A phenylalanine on one strand of the target, a protease inhibitor I42 family protein from Alphaproteobacteria, lay against several side chains of the starting antibody Fv's CDR-H2 loop.

Target: MRRLITIVAVVSTLGLTGCAMDVLNTKPEVRGLEGAAPVQTLNNPATGTDITLRPGGQVHINLEANATTGYFWTITSLDETKVKTVSEDYVADPAPEGLVGGGGTMMFVFEGIAKGRSDLELSYQRSPQDVAETLKFKIKVVE

Starting Fv: VH: EVTLKESGPALVKPTQTLTLTCTFSGFSLSDIFIELGWIRQPPGKALEWLANIQRFDVKVYNPSLKNRLTISKDTSKNQVVLTMTNMDPVDTATYYCARIESGAFDVWGQGTMVTVSS VL: DIQMTQSPSSLSASVGDRVTITCLASEDINNKLAWYQQKPGKAPKLLIYAASTLQSGVPSRFSGSGSGTDYTLTISSLQPEDFATYYCQQDKAIPFTFGGGTKVEIK

Structure prediction before any mutation:
Amino acid sequence: MRRLITIVAVVSTLGLTGCAMDVLNTKPEVRGLEGAAPVQTLNNPATGTDITLRPGGQVHINLEANATTGYFWTITSLDETKVKTVSEDYVADPAPEGLVGGGGTMMFVFEGIAKGRSDLELSYQRSPQDVAETLKFKIKVVE
Amino acid sequence: EVTLKESGPALVKPTQTLTLTCTFSGFSLSDIFIELGWIRQPPGKALEWLANIQRFDVKVYNPSLKNRLTISKDTSKNQVVLTMTNMDPVDTATYYCARIESGAFDVWGQGTMVTVSS
Amino acid sequence: DIQMTQSPSSLSASVGDRVTITCLASEDINNKLAWYQQKPGKAPKLLIYAASTLQSGVPSRFSGSGSGTDYTLTISSLQPEDFATYYCQQDKAIPFTFGGGTKVEIK
């Protein structure tokens, strides 16, 4: 859905001057902040990905994992006054017949609750002393 | 205090299904770093890992036994259950449940001896 | 499967001796190794995890060392209560495999 911003980069560099860097900006009407909170889904996002939510808006973060060795993605930093964890779950990938020790996906759902910024840290770890990878995100809750 | 106790039959006939229950206390399987697993030891022989159950109900099996094993948990009863189908005299062993923390079996039950005999 | 080869299979030693038990992994296990003590008729007891970290409550005469494929359990001064069988175990990959054990007998 392009109702938020439609950028027609083509054609009109023209009319441009009065509308210079603004010409092709369109801001679709946001319907029902109270009604249809937007949902974002990020699959294996790079560390440093910026995330913007409204109060009640959700982001789903899905990360590759292999739980057979005891490693799981865990939340190691979050400002819970700004963003709440709605769910954490792990789903094993379908494995070809005869193959064992296959991977899966760790699934997080976060929801914005108050205007502000939260630094989210997710760590792929077996314990606080056995960390294989860390991802960091900035979540901004607006309005 | 952390405790684990195995229960189940001491004698099983060949081809029958073995069901073992581990009843535990002093910890929760909802802890993000805690698993519970089963290990067996035939008389006079080395230890063999069978299965673990992890957070999010993830189940991990020894591949050589995967077709015979099922692990499950009942968090309301603080229990983990292992079933092993098609028992054979070579499966005669002491069966242990144990808690896993970061890959190591840090607390063990006392074990239960299971004999498979006609 | 990662094979764990433990040596010796048995040994006899006197109280006060330094005892060394080795464990060889068939591939690099990146220090994901535990040592257990088992006395007759009892469940195993964790001594060492992560190759060298002493479990809480275990006497300091026990130590673990090694890296890659080669690991060692050392008892610096053997005590009468150390009569037991000792097992190594890798936790890098399933199946989590144990060594064949080393029986330590006190003369």

All structures and outcomes here were computed, so each verdict reflects a prediction rather than an assay. Numbering is sequential along each chain. Antibody residues are marked heavy or light, and unmarked ones, like that phenylalanine, F72, belong to the target. The parent means the best design so far.

## Step 1

Heavy E35->D + heavy R55->Y + heavy S102->T replaced, respectively, a faint contact with G70, a salt bridge to E88, and a serine grazing R126, S127 and D130. The predicted effect was negative, so the starting design remained the parent. No reliable pose emerged to explain why.

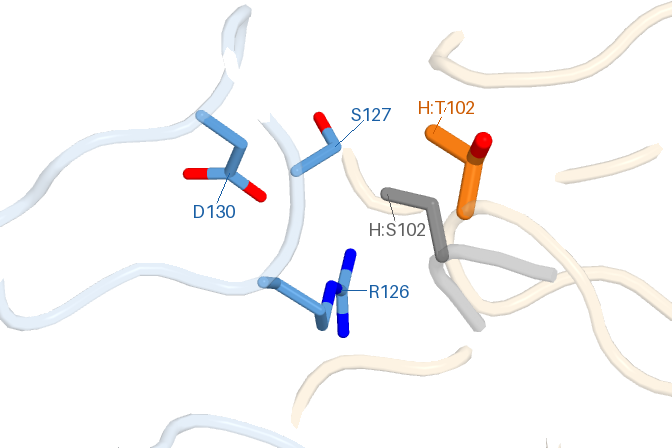
Heavy S102->T overlaid on the parent's pose near R126, S127 and D130, with the old side chain gray, the new orange and the target blue. Here and below, any dashes link polar atoms that lie close in one sampled model; the text goes by what most predictions agree on, which may be fewer bonds.

## Step 2

Next came heavy Q54->F + heavy F56->Y + heavy S102->D. The glutamine had touched F72 and hydrogen-bonded to the A67 backbone, the phenylalanine had rested against F72, E88, D89, Y90 and M106, and the serine had skimmed the S127 region.

The predicted effect was positive, making this the parent. Heavy F54 packed against G70 and F72, heavy Y56 kept the old packing while hydrogen-bonding to E88, and heavy D102 in CDR-H3 hydrogen-bonded to S127. Together these probably outweighed heavy F33 losing contact with Q125, R126 and S127.

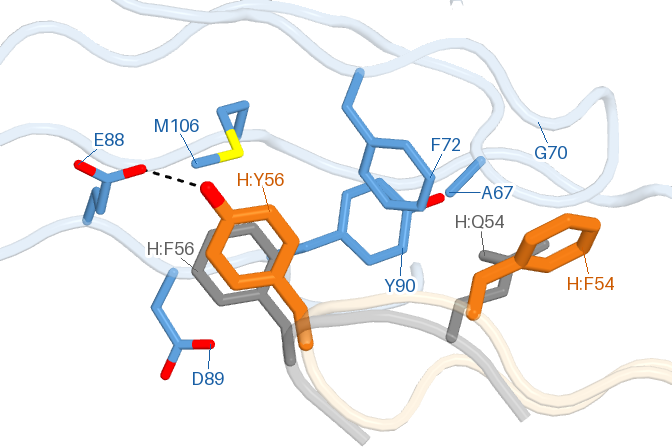
Heavy Q54->F + heavy F56->Y beside G70, F72, E88 and Y90.

## Step 3

Heavy F54->Q + light I94->V changed the ring against G70 and F72 and a CDR-L3 residue against V100 and G101. With a negative predicted effect, the pair was dropped. The glutamine regained its A67 backbone bond, but the valine only brushed T68 and V100. Reduced nonpolar packing at either position could have been responsible.

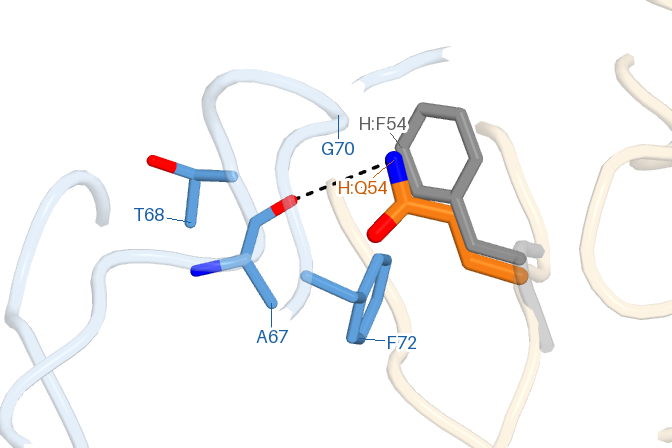
Heavy F54->Q near A67, G70 and F72, with the parent overlaid on the new pose.

## Step 4

Heavy I32->V + heavy K59->Q + heavy E101->R altered one residue in each heavy CDR, none in lasting contact with the target. The predicted effect came out positive, and all three were carried forward. The replacements made no consistent contacts either, leaving the gain unexplained.

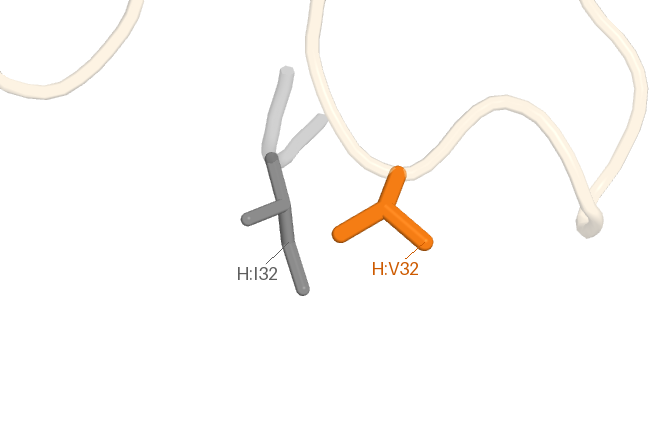
Heavy I32->V, with the parent overlaid on the new pose and no target residue close enough to draw.

## Step 5

In heavy F54->N + heavy R55->K + light D91->N, the phenylalanine had covered G70 and F72, and the arginine by now leaned on F72. The aspartate had held R126 through a salt bridge and a backbone hydrogen bond.

The predicted effect was strongly negative, and the parent stayed. Heavy N54 retained only F72, heavy K55 disengaged, and light N91 still hydrogen-bonded to R126 but lacked the charge. Losing the ring and the ion pair may both have mattered, as may heavy D102 losing its S127 bond.

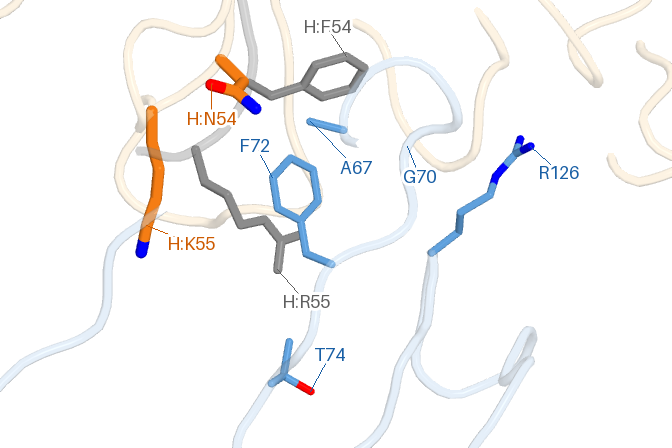
Heavy F54->N + heavy R55->K near G70, F72 and T74.

## Step 6

Heavy F54->N + heavy Y56->F + heavy D102->S revisited the G70 and F72 packing, the E88 hydrogen bond and the S127 hydrogen bond. A large negative predicted effect ruled it out. The variant could not be placed confidently, though removing the groups acquired in step 2 was a plausible cause.

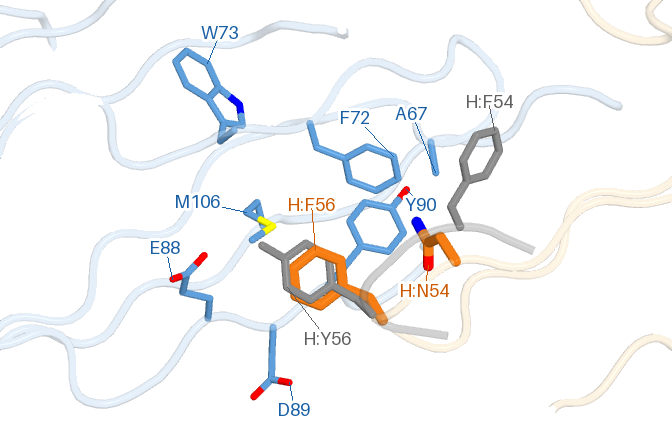
Heavy F54->N + heavy Y56->F with A67, F72, E88 and Y90.

## Step 7

Heavy V58->A + heavy V60->I + heavy D102->L exchanged a valine against A67, F72 and Y90, another against T68, and the partner of S127. The parent survived, as the predicted effect was sharply negative. Without a dependable pose, the likely costs were only inferred: alanine fills less space, and leucine's side chain cannot hydrogen-bond.

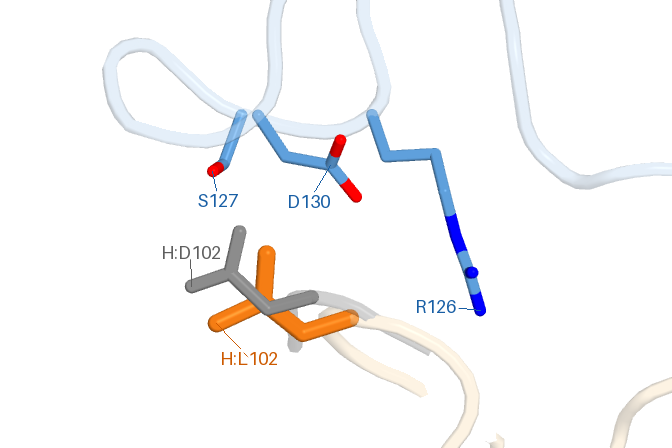
Heavy D102->L beside R126, S127 and D130.

## Step 8

The ring on G70 and F72 and the salt bridge to R126 were the sites of heavy F54->H + light D91->L. Its predicted effect was heavily negative, and neither mutation was kept. The pose was uncertain, but a more polar ring or an unpaired R126 could have contributed.

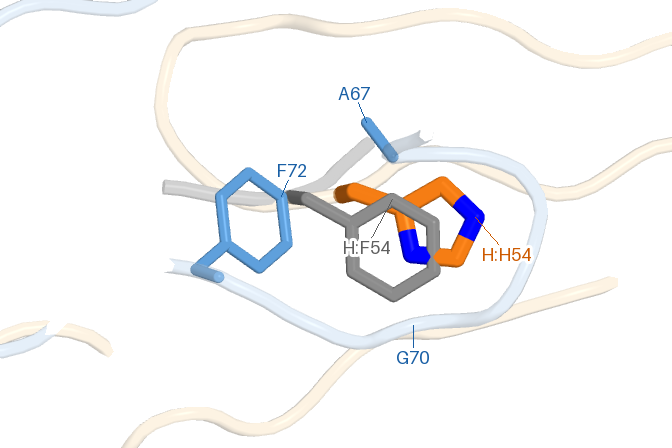
Heavy F54->H with A67, G70 and F72.

## Step 9

Heavy Y56->N + heavy G103->Q + light I94->T replaced the tyrosine spanning F72, E88, D89, Y90 and M106, a glycine grazing R126, and the isoleucine on V100 and G101. The predicted effect proved very negative, leaving the parent unchanged. No trustworthy pose resulted, though asparagine was probably too small to cover the tyrosine's patch.

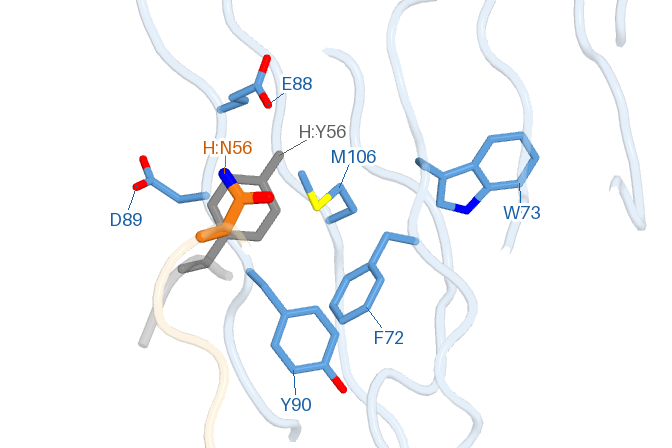
Heavy Y56->N amid F72, E88, Y90 and M106.

## Step 10

Before heavy V60->I + heavy G103->S + light F96->Y, the valine sat against T68, while the glycine and phenylalanine just reached R126 and T68, respectively. The set was discarded for a negative predicted effect. Heavy I60 kept T68, heavy S103 gained packing and a hydrogen bond with R126, and light Y96 skimmed T68 and T69. These contacts did not explain the decline.

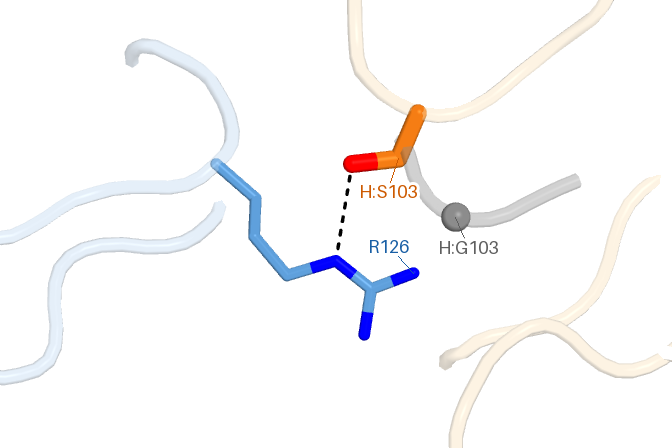
Heavy G103->S next to R126.

## Step 11

Heavy Y56->H + heavy D102->A + light K32->T changed the hydrogen-bond partners of E88, S127 and Y71. The CDR-L1 lysine had also formed a salt bridge with D130, close to the like-charged R126.

Here the predicted effect was strongly negative, so the parent held. Heavy H56 preserved the packing without the E88 bond, while the other replacements made only glancing contacts. The lost polar interactions were the likely cost.

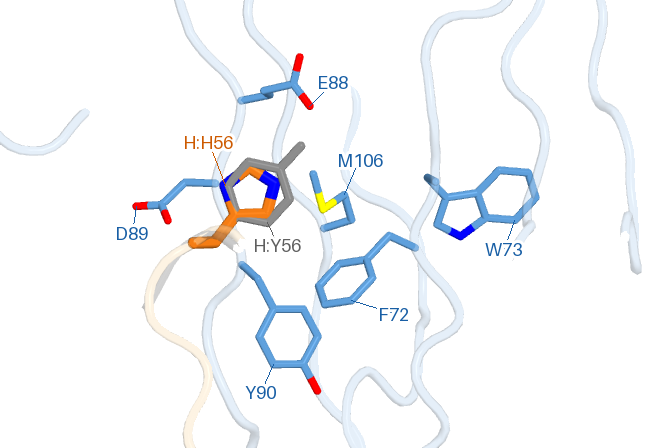
Heavy Y56->H with F72, E88, Y90 and M106.

## Step 12

Heavy R55->K + heavy D102->N + light E27->G involved an F72 contact, the S127 bond and a residue with no stable target contact. The predicted effect was negative, and nothing carried over. Heavy K55 still touched F72 and heavy N102 still bonded to S127, so the contacts gave no clear reason. Losing negative charge near R126 was one possibility.

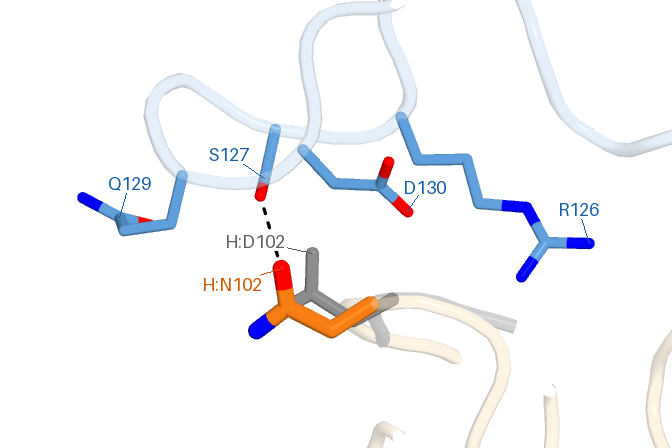
Heavy D102->N near R126, S127 and D130.

## Step 13

Heavy R55->K + light K32->Y + light F96->Y swapped the arginine on F72, the lysine linking Y71 and D130, and the ring brushing T68. A steeply negative predicted effect left the parent in place. Heavy K55 kept F72, light Y96 bonded to the T68 backbone, and light Y32 engaged Y71 and R126. However, the D130 salt bridge vanished and heavy V58 came off F72, which perhaps outweighed the additions.

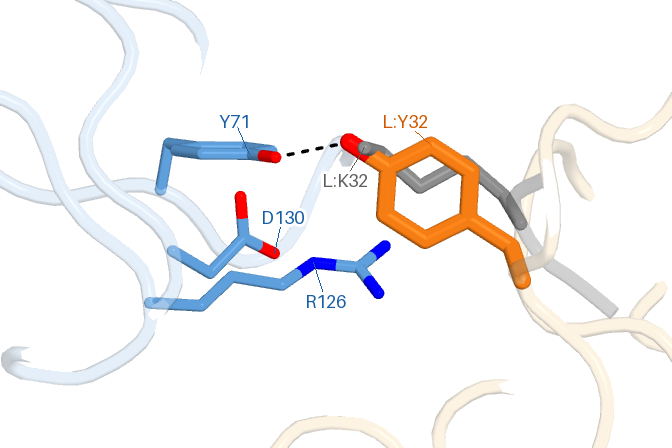
Light K32->Y among Y71, R126 and D130.

## Step 14

Heavy E35->G + heavy R55->K changed a glutamate now grazing F72 and the arginine packed against it. The predicted effect was positive, and both were kept.

Heavy G35 made no lasting contact and heavy K55 scarcely reached F72, but the pose shifted. Heavy V32 settled against F72 and T74, and heavy F33 against Q125, while light D91 lost its backbone bond to R126 and light I94 left G101. The benefit may therefore have come from repositioning.

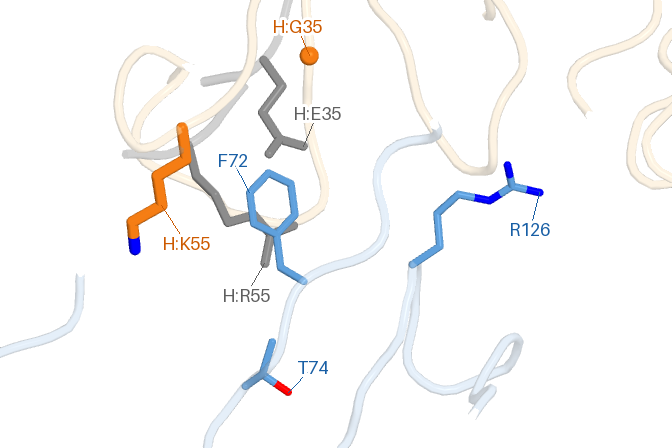
Heavy E35->G + heavy R55->K with F72, T74 and R126.

## What the predictions favored

The step 14 design, which included the mutations from steps 2 and 4, was best overall. It had a confidently modelled interface and was predicted to be far better than the start.

Final Fv: VH: EVTLKESGPALVKPTQTLTLTCTFSGFSLSDVFIGLGWIRQPPGKALEWLANIFKYDVQVYNPSLKNRLTISKDTSKNQVVLTMTNMDPVDTATYYCARIRDGAFDVWGQGTMVTVSS VL: DIQMTQSPSSLSASVGDRVTITCLASEDINNKLAWYQQKPGKAPKLLIYAASTLQSGVPSRFSGSGSGTDYTLTISSLQPEDFATYYCQQDKAIPFTFGGGTKVEIK

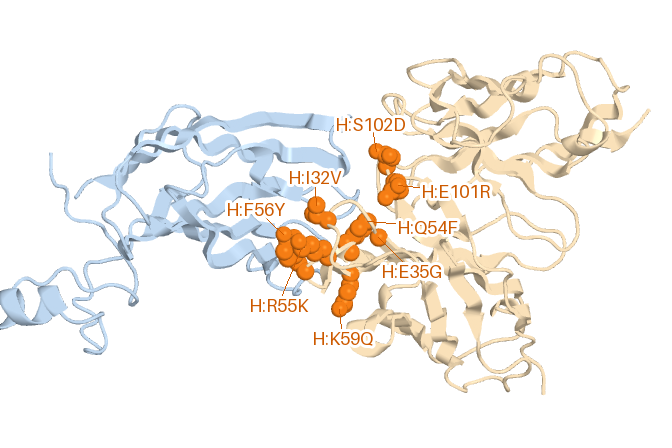
The final complex, with the target pale blue, the binder pale orange and side chains differing from the start as orange spheres.

No mutation was tried alone, so individual preferences remained inferences. Around F72, the predictions favored aromatic and nonpolar packing: heavy F54 over G70, heavy Y56 reaching Y90 and M106 with a hydrogen bond to E88, and compact heavy V32 and heavy V58. Heavy V60 on T68, light F96 on T69 and heavy F33 along Q125 to P128 extended that surface.

Around R126, they favored matched polar groups: light D91 paired with the arginine, heavy D102 bonded to S127, and light K32 bridging Y71 and D130. The changes to avoid were small or more polar substitutes for the CDR-H2 rings and neutral replacements for those three charged residues, even ones that preserved a hydrogen bond.